Reshaping a helical minibinder against PhoB

A binder for this site on PhoB, the bacterial phosphate regulon transcriptional regulatory protein, faced a mixed chemical problem. It had to cover a nonpolar helix face and an adjoining proline-flanked loop while accommodating the charged and polar groups around them. All structures here were modeled, so every effect on binding is a prediction rather than a measurement.

The target sequence was: MMATIMIVEDEQAIALLLKYNLEKNGYETITVSHGNRVVAAVEKYLPSLILLDWMLPEMSGLELCKIIRNNPELKNIPIIMLTAKSQEEDKVIGLSAGADDYVTKPFSVPELLARIKTNLRRVSTTSQPVKKEYTFKDIRLDAVEKKVFRGENYVRLGPTEFRILKLLIANPRQVFSREDLLKEVWGNSVYVEMRTVDVHIRRLRKALNEFGADYIRTIRATGYSIDDHEAEAE

The starting binder, 81 residues long, was: QRRKKFKALIEFKKLYNKYLERLKENPTEELEEMFEDLEEVIVEYVRSNYTKEEVKEFIEELAKENEKAREYVEFLRKRFQ

Here is the predicted structure of the unmutated complex.
Amino acid sequence: MMATIMIVEDEQAIALLLKYNLEKNGYETITVSHGNRVVAAVEKYLPSLILLDWMLPEMSGLELCKIIRNNPELKNIPIIMLTAKSQEEDKVIGLSAGADDYVTKPFSVPELLARIKTNLRRVSTTSQPVKKEYTFKDIRLDAVEKKVFRGENYVRLGPTEFRILKLLIANPRQVFSREDLLKEVWGNSVYVEMRTVDVHIRRLRKALNEFGADYIRTIRATGYSIDDHEAEAE
Amino acid sequence: QRRKKFKALIEFKKLYNKYLERLKENPTEELEEMFEDLEEVIVEYVRSNYTKEEVKEFIEELAKENEKAREYVEFLRKRFQ
């Protein structure tokens, strides 16, 4: 079964170029040109991945990211932002809104395909869990339903935050460098910057800490771990 | 606007110019292939959506109004005239 990529883009020329390149490389595509129709289309077609333009006239891509991430039925669909904004601050803003990755316009086809492949592989990996449940103190990760709880509280995580937590909680107290996290969570893609890791860790920490103590440790110059001890990490 | 039926061709013009600039600044085989892909997307779209007369009308209007569209006009003329 071919993966279906939803293209959310109001400029028809860009949408057609994306469609051409994706279909040439074996993907099915669905195009949505109006921001206010995106959520309904995602619910209807359940795409394997969404390419989401940041600049949409009716509803910004950032707003759409937040909406999709807050929907339990849709929160696991990978989102790659398409942005004309090449500055570091803009990339951080997009990732902070819930996107898993980004591509700058005008896009590089090899870069786009690599990021799609990485994000699709991540979904496939989590569909066949070796272990059904992971726990660390009051944090529980259900690998089958792809849900996270802290005590009785449901913790809303995007696909990237879920995979990071799964890796950490499966290896308590183990310190993962940014390079380790890139490799284990994003795969062998050469297009992901280390700062992307920090943004996702911050989102993960914020989500977990809403309901309890901070167990995600930053080990300066080394990496991240899940740990309940008072470490020299900060 | 009177050019509503040519909206996509105007969008393609902007994209064409941006890729052409990148290709001129850094002429790699990858960028050449990407530019060729864009050209084929434009050709396929035009053939599917416009008559020869409509294409000629658009080309002539664009040539009169926009000096920065010269390469795009030349591309369209080569493929459709």
């Amino acid at each position: 079964m071919m993966a279906t990529i939803m293209i959310v883009e109001d400029e028809q020329a860009i949408a057609l170029l994306l469609k051409y390149n994706l279909e040439k490389n074996g993907y099915e595509t669905i195009t949505v040109s109006h921001g206010n129709r995106v959520v309904a289309a995602v619910e209807k077609y359940l795409p394997s991945l969404i390419l989401l333009d940041w600049m949409l006239p009716e509803m910004s891509g950032l707003e759409l990211c937040k909406i999709i991430r807050n929907n339990p039925e849709l929160k696991n669909i990978p989102i790659i932002m398409l942005t004309a904004k090449s500055q570091e601050e803009d990339k951080v803003i997009g990732l902070s809104a819930g996107a898993d990755d980004y591509v700058t316009k005008p896009f590089s086809v090899p870069e786009l395909l690599a990021r799609i492949k990485t994000n699709l592989r991540r979904v496939s990996t989590t569909s066949q869990p070796v272990k059904k449940e992971y726990t660390f103190k009051d944090i529980r990760l259900d690998a089958v339903e792809k849900k996270v709880f802290r005590g009785e509280n449901y913790v809303r995580l995007g696909p990237t935050e879920f995979r990071i937590l799964k890796l950490l909680i499966a290896n308590p107290r183990q310190v993962f460098s940014r390079e380790d996290l890139l490799k284990e969570v994003w795969g062998n893609s050469v297009y992901v910057e280390m700062r992307t890791v920090d943004v996702h860790i911050r989102r993960l920490r914020k989500a977990l800490n809403e309901f309890g103590a901070d167990y995600i440790r930053t080990i300066r110059a080394t990496g991240y771990s899940i740990d309940d001890h008072e470490a020299e990490a900060e | 606007q009177r050019r509503k039926k040519f909206k996509a061709l105007i969008e393609f013009k902007k994209l064409y110019n941006k890729y052409l600039e990148r290709l001129k600044e850094n002429p790699t085989e990858e960028l050449e292939e990407m530019f060729e892909d864009l050209e084929e997307v434009i050709v396929e779209y035009v053939r599917s959506n416009y008559t020869k007369e409509e294409v000629k009308e658009f080309i002539e209007e664009l040539a009169k109004e926009n000096e920065k569209a010269r390469e795009y006009v030349e591309f369209l003329r080569k493929r459709f005239q």

Each mutant was made from the parent, meaning the best design up to that point. Changes always refer to the binder, which met the target through its first two helices.

The first mutant was E11L/F12H/Y45V. In helix 1, binder E11 touched target E11 and hydrogen-bonded to the backbone of target Q12 and A13, while F12 lay against target A13 and L16. In helix 2, Y45 covered target Q12 and L16. The combination was computed to be highly unfavorable, and no reliable binding pose emerged. It probably removed too much polar and nonpolar support at once.

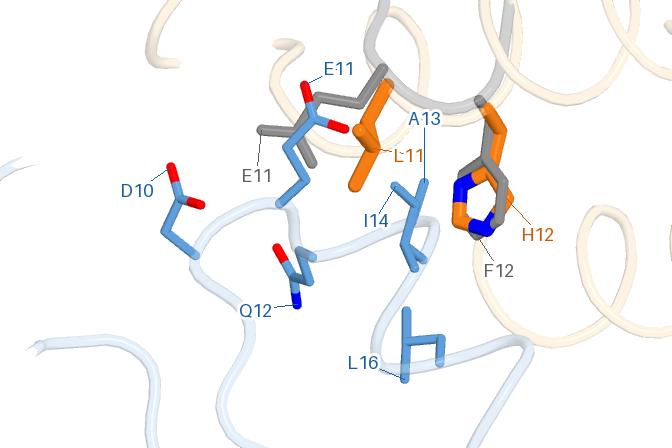
E11L and F12H near target E11, Q12, A13 and L16, with old side chains in gray, new ones in orange and target residues in blue. Each close-up shows one of several predicted models, with close polar atoms joined by dashes; some don't hold up in repeat predictions, and the text doesn't count them.

F12Y alone added a hydroxyl to the ring that rested on target A13 and L16. This mutant was predicted to bind more weakly. The binder adopted a different pose, with Y12 touching target R195 and hydrogen-bonding to target D198. The hydroxyl may have been poorly suited to the original nonpolar patch.

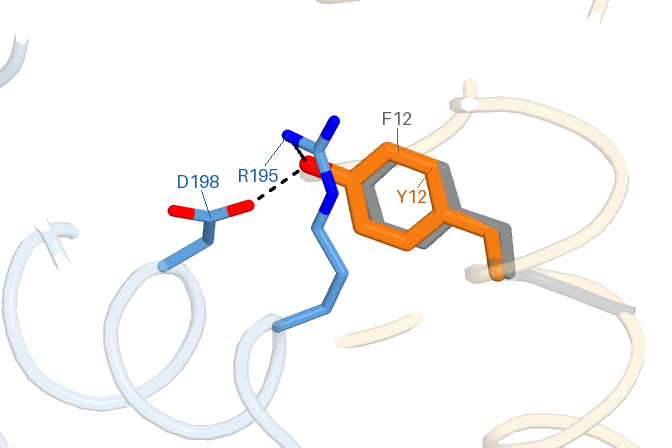
F12Y with target R195 and D198.

M34E put an acid in place of a helix 2 methionine that contacted target S108 and V109. It was predicted to improve binding greatly, and this mutant became the parent. E34 kept only the V109 contact. Binder A8 now reached target Q12, and R22 replaced Y19 in hydrogen-bonding to the backbone of target F107, while some packing on target I14 and P106 was lost. Glutamate may suit a partly exposed position, but these contacts did not clearly explain so large a gain.

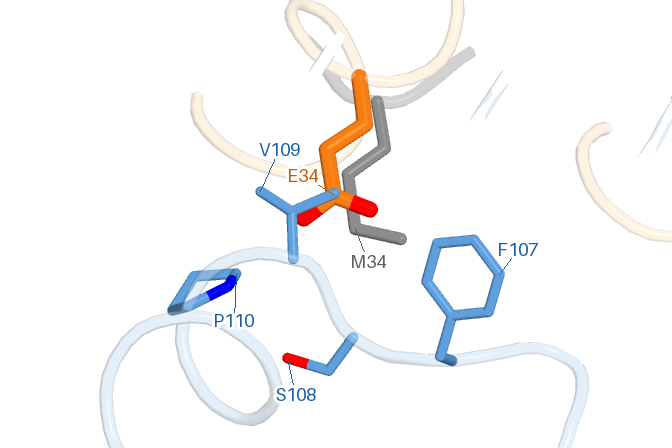
M34E beside target S108, V109 and P110.

Y45T shortened the side chain covering target Q12 and L16. The change was predicted to be very harmful. Threonine only grazed L16, and the bond from binder R22 to target F107 disappeared, although binder E40 gained contact with target Y20. This end of helix 2 apparently needed the reach of a large side chain.

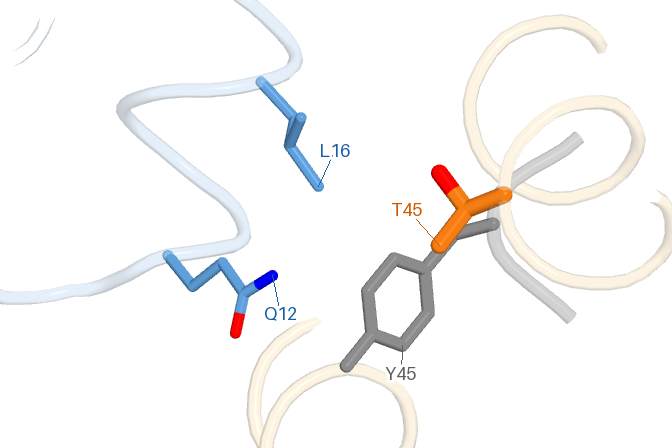
Y45T beside target Q12 and L16.

A8L/L15I/L38G altered the alanine next to target Q12 and two leucines, one from each helix, that converged on target L17. Predicted binding was far weaker, and the binder could not be placed with confidence. Glycine removes packing and tends to destabilize helices, making L38G a plausible cause, though it was not tested alone.

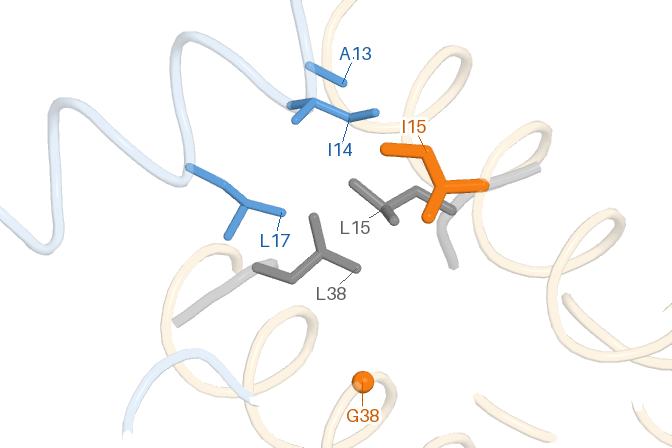
L15I and L38G near target A13, I14 and L17.

A8G/E11W/R22M changed three helix 1 residues: A8 beside target Q12, E11 bonded to the target backbone, and R22 against target P106 and F107. Together they were predicted to impair binding severely. The pose shifted, with W11 against target I14, L17 and F107, M22 on target S108, and G8 scarcely in contact. Binder F12 also lost target L16. The new packing seemingly could not replace the lost backbone hydrogen bonds.

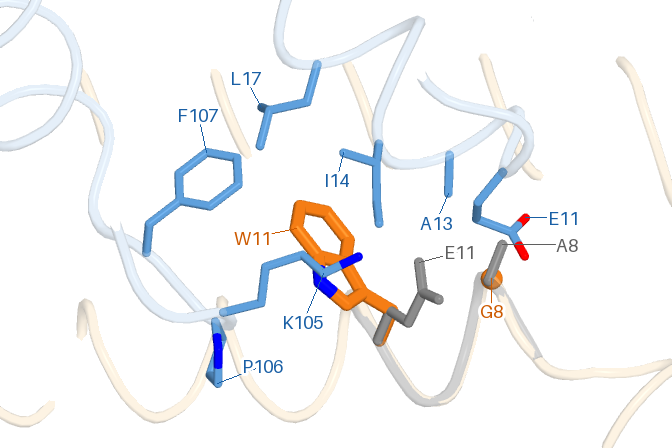
E11W and A8G with target E11, A13, I14, L17 and F107.

In E11K/F12Y/E34Q, the old residues supplied those bonds to target Q12 and A13, the ring on target A13 and L16, and a contact with target V109. The set was computed to be strongly unfavorable, leaving no dependable pose. Lysine might seem a good partner for target E11, but its side chain cannot accept backbone hydrogen bonds. F12Y had also been unfavorable alone.

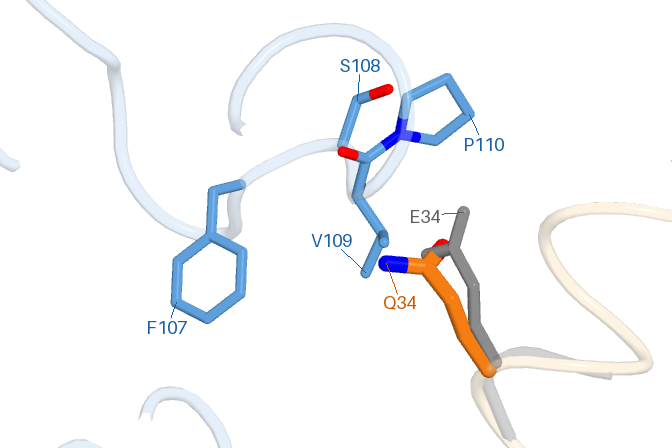
E34Q near target S108, V109 and P110.

A8V/E34A/L38F put nonpolar replacements at positions touching target Q12, V109 and L17, respectively. The mutant was predicted to bind much more weakly. V8 and F38 kept their partners and A34 moved to target S108, but binder F12 lost target L16 and binder L15 lost target L17. The added bulk may have lifted neighboring residues off the surface.

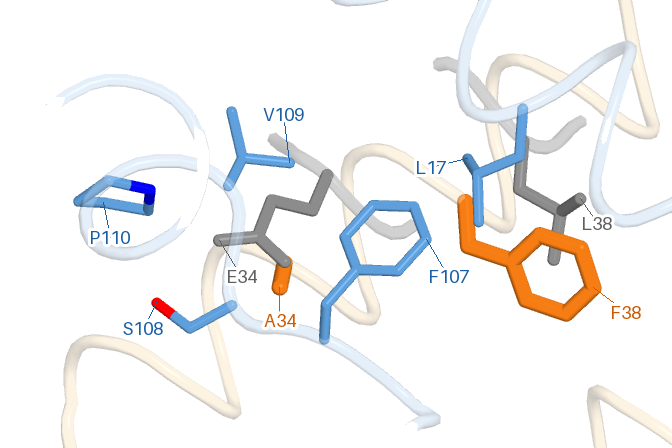
E34A and L38F with target L17, S108 and V109.

K5R/D37N/A63L combined two positions lacking steady target contact, in helices 1 and 3, with D37, which leaned on target Y20 and formed a salt bridge with target K24. The predicted effect was very harmful. N37 hydrogen-bonded to target N21 instead, R5 and L63 still made no steady contact, and packing on target L17 and V109 diminished. The lost salt bridge or an effect on the binder's own fold could have contributed.

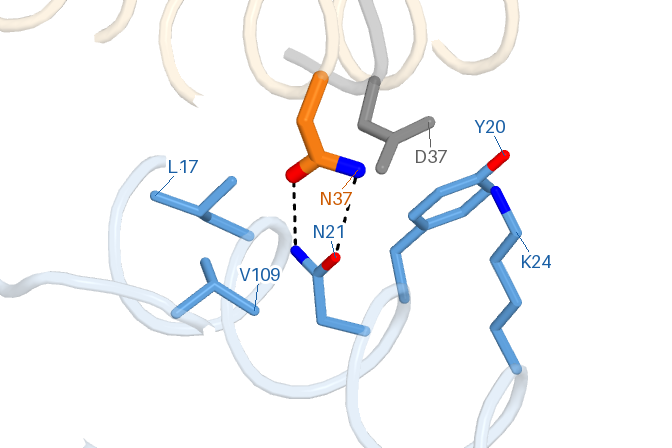
D37N among target Y20, N21 and K24.

E11D/F12Y/L38K changed the backbone-bonding glutamate, the ring on target A13 and L16, and a leucine on target L17. It was predicted to impair binding greatly, and no trustworthy complex resulted. Aspartate may have been too short to reach the backbone, while lysine would have brought a charge onto a nonpolar surface.

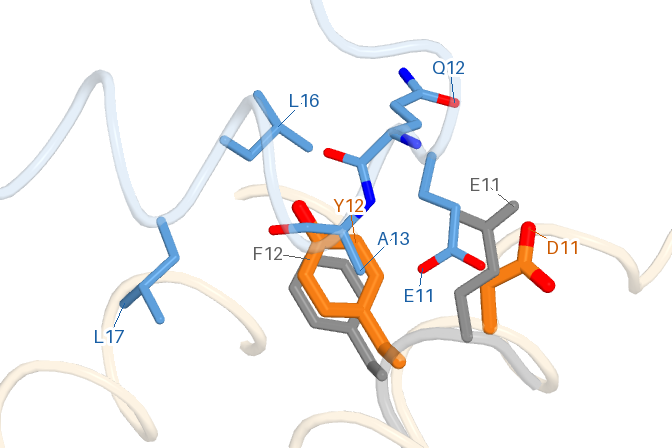
F12Y and E11D near target E11, Q12, A13 and L16.

L15M exchanged a leucine on target L17 for a more flexible side chain. This was computed to be unfavorable. M15 touched target A13, I14 and L17, but binder Y19 lost target L17, R22 lost its backbone bond, and binder E11 came close to the like-charged target E11. Broader contact at one position apparently did not repay the costs elsewhere.

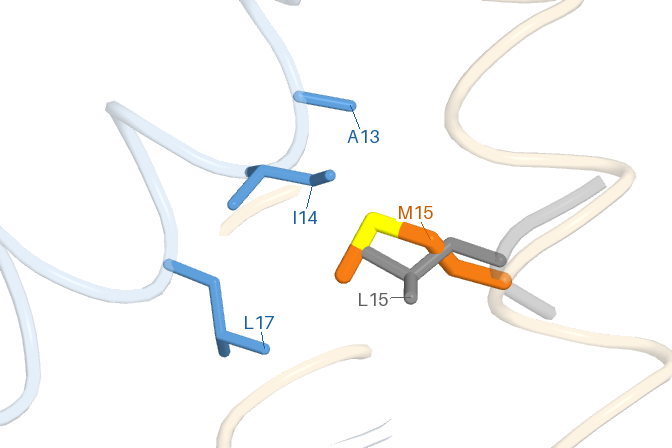
L15M against target A13, I14 and L17.

V41L added one carbon to a helix 2 residue nestled among target L16, L17 and Y20. Much weaker binding was predicted. Leucine kept the same partners, yet binder Y19 and L38 both lost target L17, and the two E11 carboxylates drew close. The larger side chain probably acted as a wedge where valine had fitted snugly.

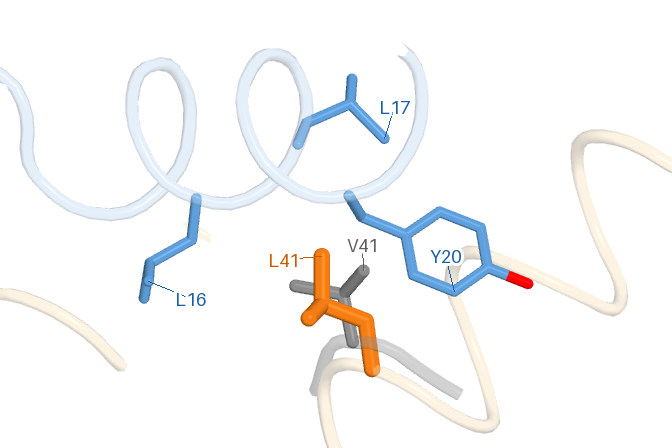
V41L against target L16, L17 and Y20.

E11Q/K18N/E40I neutralized the glutamate beside target E11 and replaced two residues with no steady target contact. The combination was predicted to be helpful and became the parent, carrying M34E with it. Q11 preserved the backbone hydrogen bonds, N18 reached target P106, and I40 settled on target Y20. Binder L15 traded target L17 for I14. Relief of charge repulsion and added packing were both plausible benefits, but their shares could not be separated.

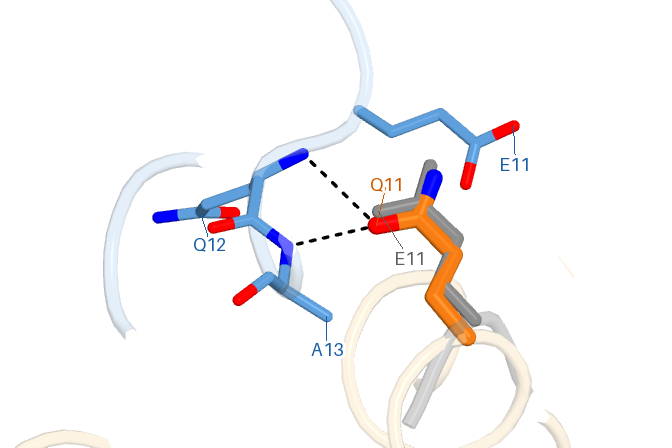
E11Q beside target E11, Q12 and A13.

L15F/E34D/D37E enlarged the leucine on target A13 and I14, shortened the acid on target V109 and P110, and lengthened the acid paired with target K24. It was computed to be highly unfavorable, with no convincing pose. Because every charge was preserved, side-chain size and shape were the likelier problem.

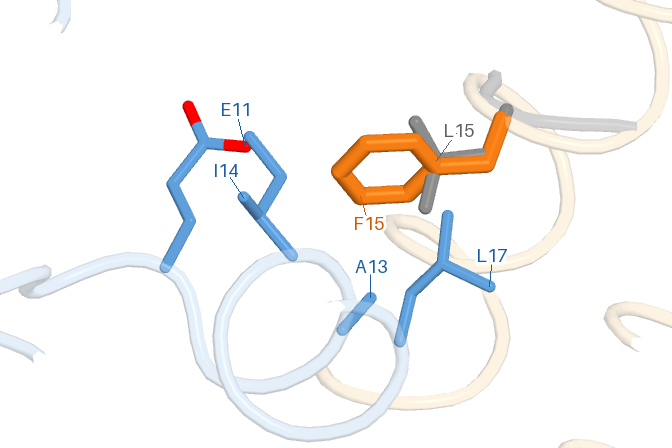
L15F near target A13, I14 and L17.

A8T/E30D/D37N changed the alanine on target Q12, a helix 2 glutamate that by then had no steady contact, and the aspartate on target Y20 and K24. This mutant was predicted to bind more tightly and was kept. T8 hydrogen-bonded to target Q12, D30 touched target P110, and N37 stayed on target Y20 while hydrogen-bonding to target N21 and K24. Binder E33 took over the salt bridge with K24, which may partly explain why D37N fared differently here than in K5R/D37N/A63L. Neither mutant isolated its effect.

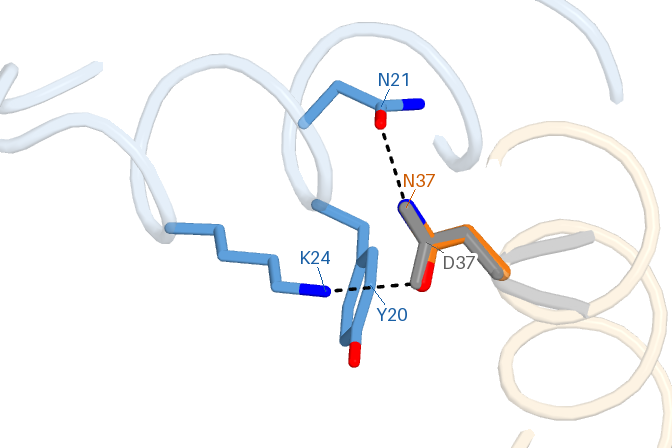
D37N with target Y20, N21 and K24.

The best design overall carried A8T/E11Q/K18N/E30D/M34E/D37N/E40I. It had a confidently modeled interface and was predicted to bind far more tightly than the starting binder.

Its sequence was: QRRKKFKTLIQFKKLYNNYLERLKENPTEDLEEEFENLEIVIVEYVRSNYTKEEVKEFIEELAKENEKAREYVEFLRKRFQ

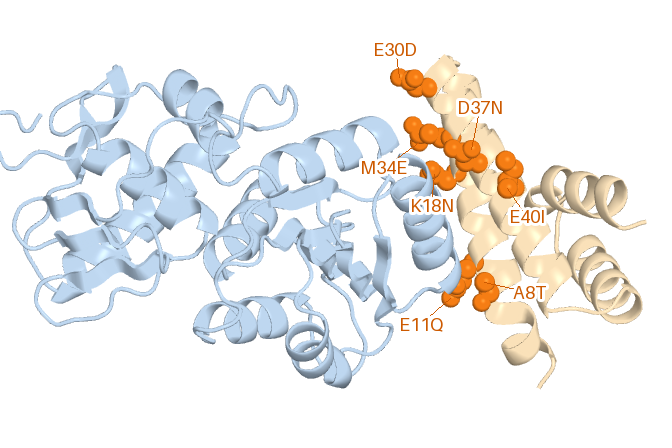
The whole final complex, with the target in pale blue, the binder in pale orange and side chains that differ from the start as orange spheres.

The predictions favored a closely fitted nonpolar center, with binder F12, L15, L38, V41 and Y45 covering target A13, I14, L16, L17 and Y20. Single changes supported phenylalanine over tyrosine at position 12, leucine over methionine at 15, valine over leucine at 41, and tyrosine over threonine at 45. Position 38 appeared to want leucine, although its replacements were tested only in combinations.

Around that center, the predictions favored mostly polar side chains. Glutamate at binder position 34 was the only gain traced to a single change. The favorable combinations placed a neutral amide at 11 against the target backbone, a small hydroxyl at 8 beside target Q12, an amide at 37 with an acid at 33 facing target K24, and a nonpolar residue at 40 on target Y20. They argued against crowding, hollowing out or charging the center, and against giving up the backbone hydrogen bonds at position 11.